A tyrosine on a helix near the C-terminus marks the binding site of the target, a bacterial DUF507 family protein, and it lies in a row of lysines and arginines. A helical minibinder of 94 residues meets this surface with its third and fourth helices. All structures and binding effects described here are inferred by computation, not observed.

Target sequence: MEKYPEQSIAEKINKIVEETFKMIKDLEENKRIKILGTEEEIKKKLGLMFKKESEKKVEKDKSIWEASVAVREFLENALSEGLLEIQGESSEEKETNHTLLIERIKNNIYKFRSYWQF

Starting binder: MLSREERRRRRRIRRMARRLIRLVREGRAREAERRIARVPNEDFGDLMDAVFEEIEELRISESEREFLENAFIEIFDEVLDQREEEAARRRRRR

Edits always refer to the binder. Each mutant is built on, and compared with, the incumbent, the best design up to that point.

## Mutant 1: E66Q

E66, on helix 4, only grazes target K3. With E66Q, the binder is expected to bind more tightly, and the edit is kept. The glutamine hydrogen-bonds to the backbone of target S114, probably because its amide can donate a hydrogen bond where a carboxylate cannot.

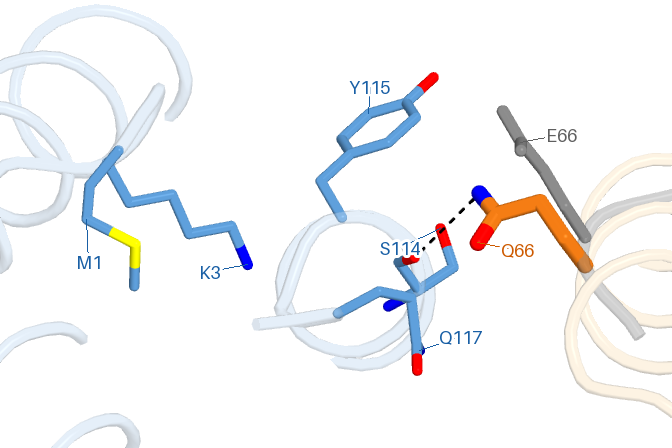
E66Q near target K3, S114, Y115 and Q117, with the old side chain gray, the new one orange and target residues blue. These views use one predicted model apiece and draw its polar contacts as dashes; the discussion ignores those that don't recur across predictions.

## Mutant 2: G45A

G45, on helix 3, lightly touches target E103 and K106. What G45A does to predicted binding is reduce it sharply. Alanine makes the same faint contacts, so these do not explain the loss. Possibly the helix lies too close to the target to admit a methyl group.

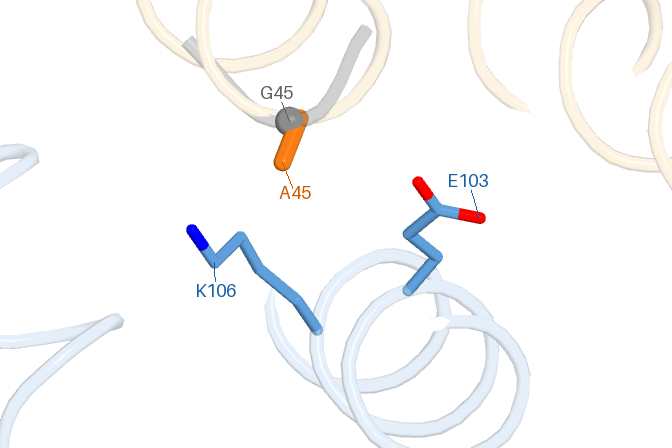
G45A beside target E103 and K106.

## Mutant 3: F52L+D81S+E85D

F52 on helix 3 rests against target Y110. On helix 4, D81 forms a salt bridge with target R104, and E85 has no lasting partner. The predicted effect is weaker binding than the incumbent's. Leucine still meets Y110, but serine hardly reaches R104, and binder E84 loses its bridge to target R32. Weaker charge pairing is a plausible cause, though no edit is isolated.

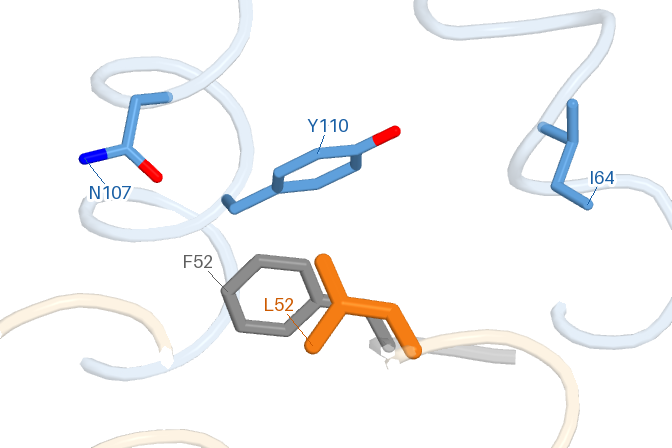
F52L with target I64, N107 and Y110.

## Mutant 4: N41L+N70Q+I73V

N41 on helix 3 brushes target E103, N70 on helix 4 brushes target S114, and I73 contacts target N107 and K111. Against the incumbent, this mutant ranks higher for predicted binding, and all three edits are carried forward. L41 settles against target T96 and T99, V73 adds contact with target Y110, and Q70 remains peripheral. Binder E62 and Q66 gain hydrogen bonds to the backbone of the target's tail. Better nonpolar packing may contribute, but the credit belongs to the set.

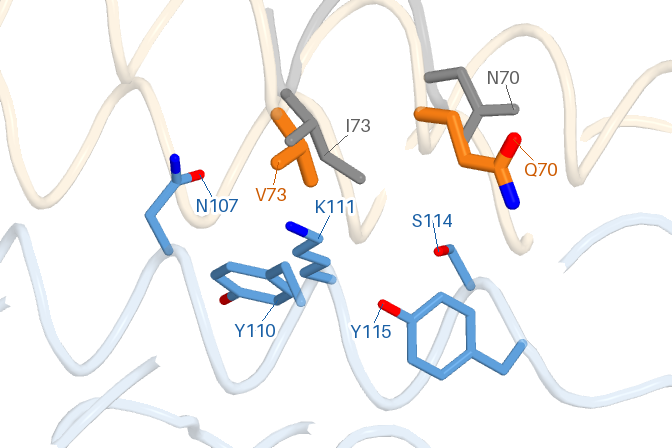
I73V and N70Q with target N107, Y110, K111, S114 and Y115.

## Mutant 5: R65W

R65, on helix 4, lies against the target's terminal F118. For R65W, the predicted strength of binding shrinks. Tryptophan also meets F118, but neighboring Q66 loses its hydrogen bond to the backbone of target W116, suggesting that the rigid ring displaces the tail.

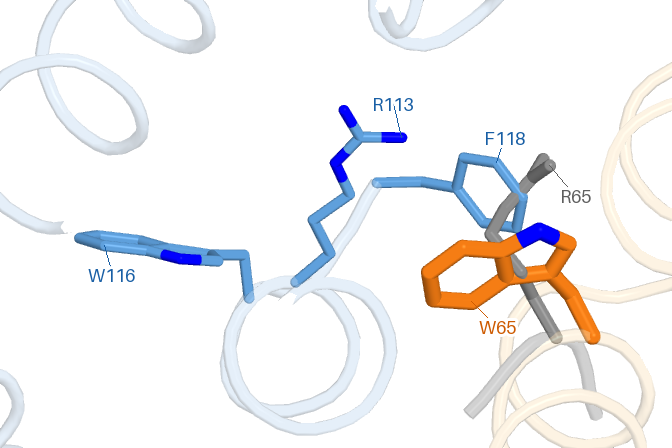
R65W with target R113, W116 and F118.

## Mutant 6: D49Q+E53R+E85R

D49, on helix 3, hydrogen-bonds to target S68 and Y110 and forms a salt bridge with target K106. E53 leans on target I64, while E85 has no regular contact. When these edits are modeled, the complex is strongly destabilized. No reliable binding arrangement emerges, so new contacts cannot be read. Replacing three acids, two with arginine, probably suits this basic surface poorly.

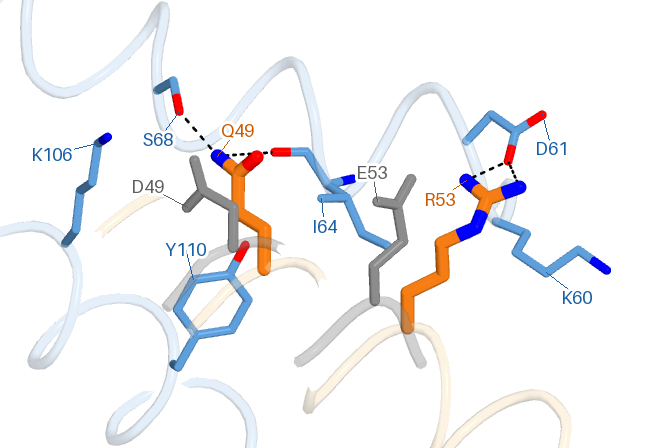
D49Q and E53R with target K60, D61, I64, S68, K106 and Y110.

## Mutant 7: L2P

L2 sits in the binder's N-terminal loop, away from the target. With L2P, the binder is expected to bind about as tightly, and the incumbent stays. Proline makes no lasting contact either, and a loose terminus presumably tolerates its constrained backbone.

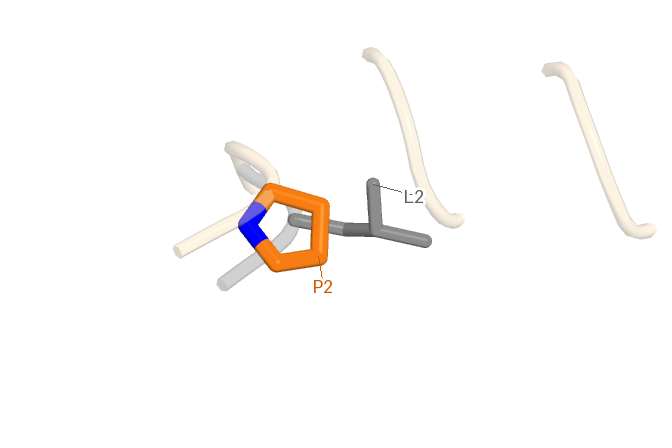
L2P, with no target residue close enough to draw.

## Mutant 8: D49L

Here D49 alone is replaced, the aspartate that links target S68, K106 and Y110. D49L greatly reduces predicted binding. Again the model cannot place the binder with confidence. Leucine offers neither charge nor side-chain hydrogen bonds, which suggests that this polar network anchors the complex.

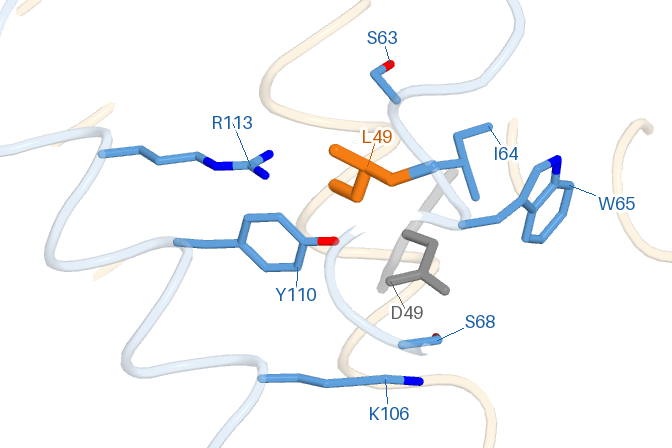
D49L amid target residues including S68, K106 and Y110.

## Mutant 9: L41N+D49E+Q66E

L41 contacts target T96 and T99, D49 holds its polar network, and Q66 bonds to the backbone of target S114 and W116. The modeled effect on binding is a large loss. E49 abandons the network and sits near the target's own E66, a like charge, while the two reverted positions lose their former contacts. Aspartate's short reach may matter as well as its charge, although the reversions confound that reading.

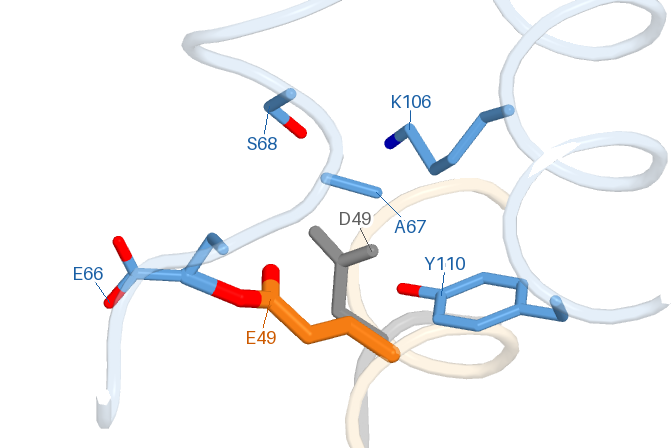
D49E with target E66, A67, S68, K106 and Y110.

## Mutant 10: A88D

A88, late in helix 4, just reaches target R32. Benchmarked against the incumbent, A88D ranks higher for predicted binding and replaces it. The aspartate forms a salt bridge with R32, and binder E84 regains its own. Flanking this loop arginine with acids likely secures the end of the helix.

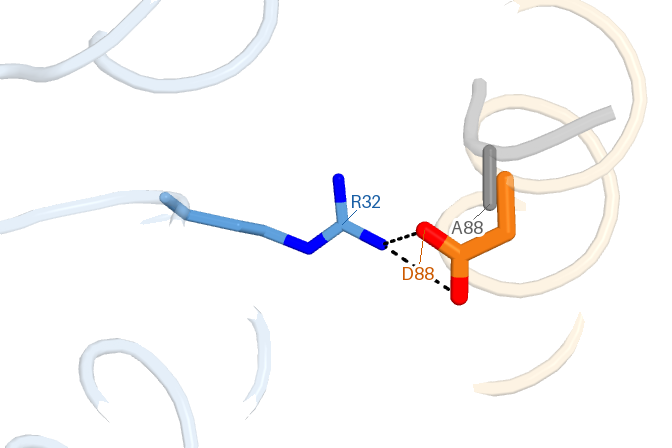
A88D beside target R32.

## Mutant 11: L80D

L80, on helix 4, nestles against target E103 and R104. For L80D, predicted binding falls steeply. Aspartate still touches R104, without a salt bridge, and loses E103. Leucine probably covers the aliphatic stems of both side chains, whereas a carboxylate would be partly buried near the glutamate.

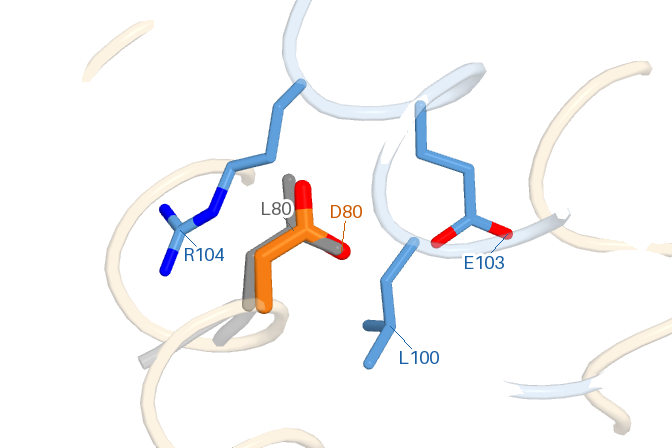
L80D with target L100, E103 and R104.

## Mutant 12: E69Q

E69, on helix 4, skims target R113 and S114. When E69Q is modeled, the complex is essentially unaffected, and the edit is not kept. Glutamine sits more closely against S114, but binder E62 and Q66 lose hydrogen bonds to the backbone of target F118 and W116. The changes may cancel.

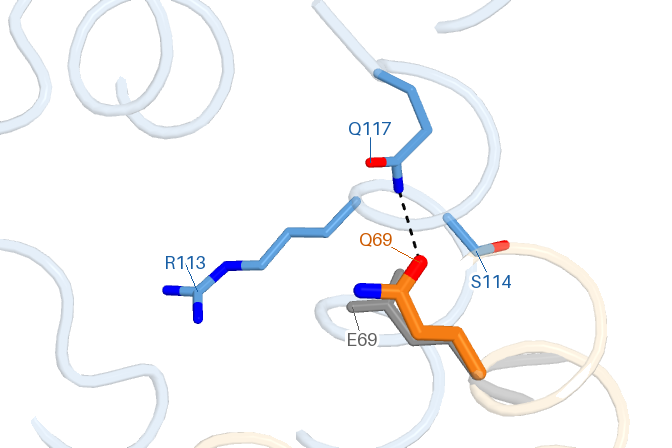
E69Q with target R113, S114 and Q117.

## Mutant 13: D77S

D77, on helix 4, makes a salt bridge with target R104 and a hydrogen bond to target N107. With D77S, binding is expected to be about as tight, leaving the incumbent in place. Serine retains a hydrogen bond to R104, and binder D81 and E84 may supply enough negative charge around that arginine.

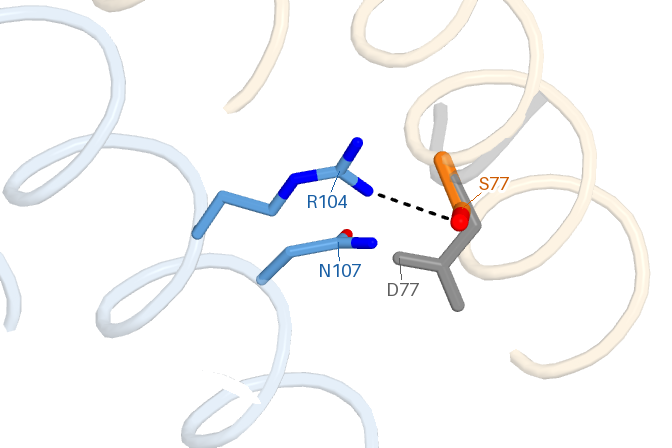
D77S with target R104 and N107.

## Mutant 14: D88R

D88 is paired with target R32. What D88R does to predicted binding is weaken it. The new arginine faces a like charge, and binder E84 also loses hold of R32. The preference for aspartate over both alanine and arginine points to electrostatics.

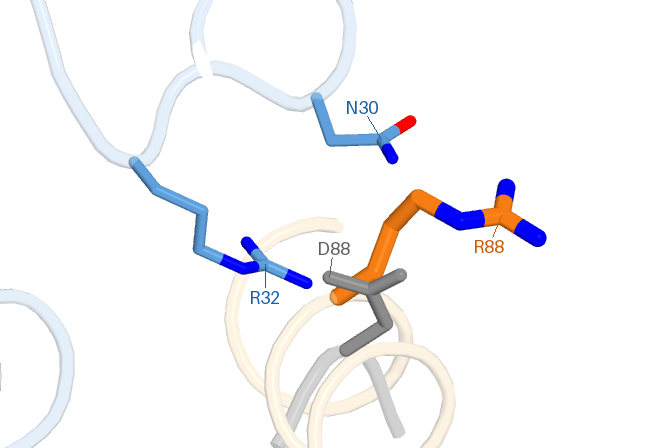
D88R with target N30 and R32.

## Mutant 15: Q70K+F76L+R91E

On helix 4, Q70 rests on target S114 and F76 grazes target N107. R91 bonds to the backbone of target N30 and pairs with target E93, despite lying near target R32. The predicted effect is much weaker binding. E91 gains a bridge to R32 but confronts E93, K70 withdraws from S114, and L76 moves against N107. Binder M48 loses contact with target K106, N107 and Y110, hinting at a disturbed center that cannot be traced to one edit.

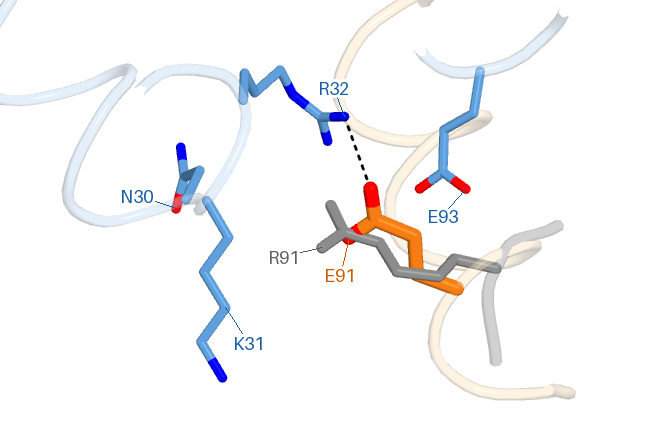
R91E with target N30, K31, R32 and E93.

## Mutant 16: E56Q

E56, on helix 3, has no persistent target contact. E56Q ranks level with the incumbent for predicted binding and is not adopted. Glutamine finds no partner either, so the charge here appears dispensable.

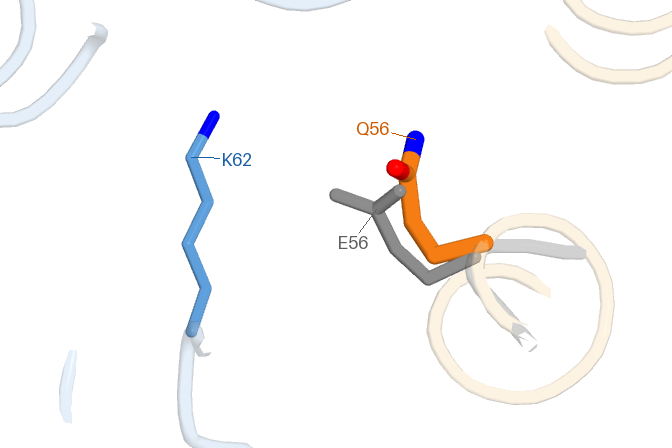
E56Q near target K62.

## Mutant 17: E84D

E84, on helix 4, bridges target R32 and R104 and touches target L100. For E84D, the predicted strength of binding persists, and the incumbent stands. The shorter acid reaches only R104. Binder D88 may cover R32 adequately without it.

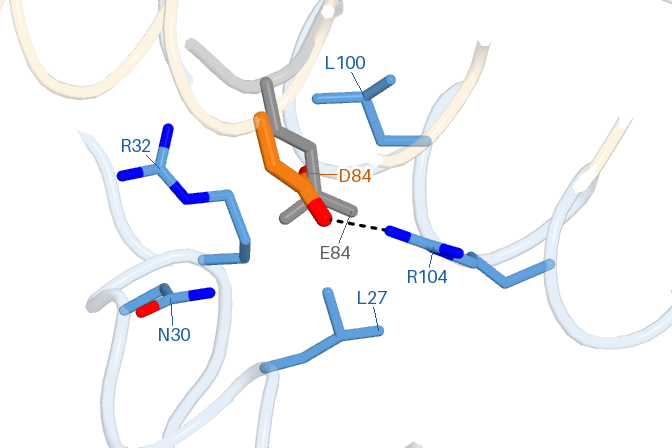
E84D with target L27, N30, R32, L100 and R104.

## Mutant 18: L41F

In the incumbent, L41 lies against target T99. When L41F is modeled, the complex is about as stable, so leucine stays. The ring spreads over target T96, T99 and L100, but this patch apparently offers little reward for extra bulk.

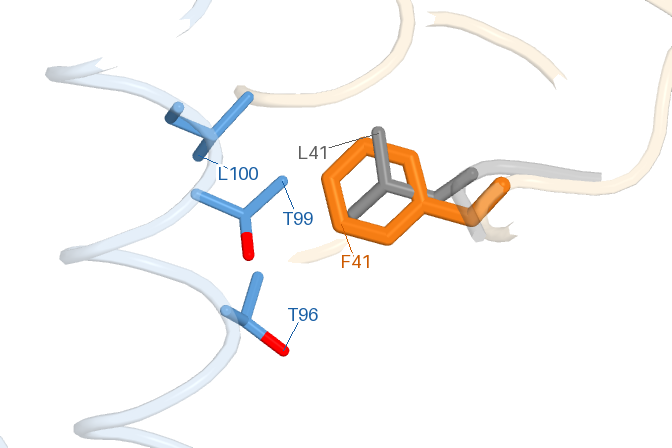
L41F with target T96, T99 and L100.

## What the target favors

The best design carries N41L+E66Q+N70Q+I73V+A88D. Its interface is modeled with confidence, and its predicted binding is far better than the starting binder's.

Final binder: MLSREERRRRRRIRRMARRLIRLVREGRAREAERRIARVPLEDFGDLMDAVFEEIEELRISESERQFLEQAFVEIFDEVLDQREEEADRRRRRR

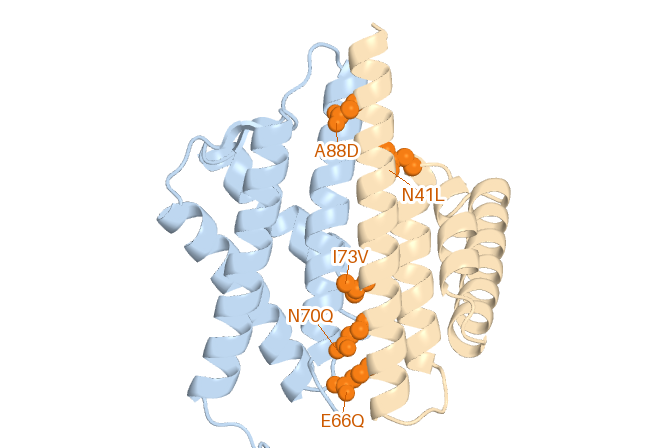
The final complex, with the target pale blue, the binder pale orange and the changed side chains as orange spheres.

At the center, the predictions favor aspartate at binder position 49 for target S68, K106 and Y110, glycine at 45, and leucine at 80 against target E103 and R104. Binder F44, M48, F52 and V73 provide the surrounding nonpolar contact, though none is tested alone. At one end, glutamine at 66 suits the backbone of the target's tail. At the other, acids suit target R32 and R104, most clearly aspartate at 88.

The predictions tolerate serine at 77, aspartate at 84, phenylalanine at 41, glutamine at 56 or 69 and proline at 2, each taken singly. They disfavor giving up the aspartate at 49, adding even a methyl at 45, placing an acid at 80, putting tryptophan at 65, or presenting a positive charge at 88 to target R32.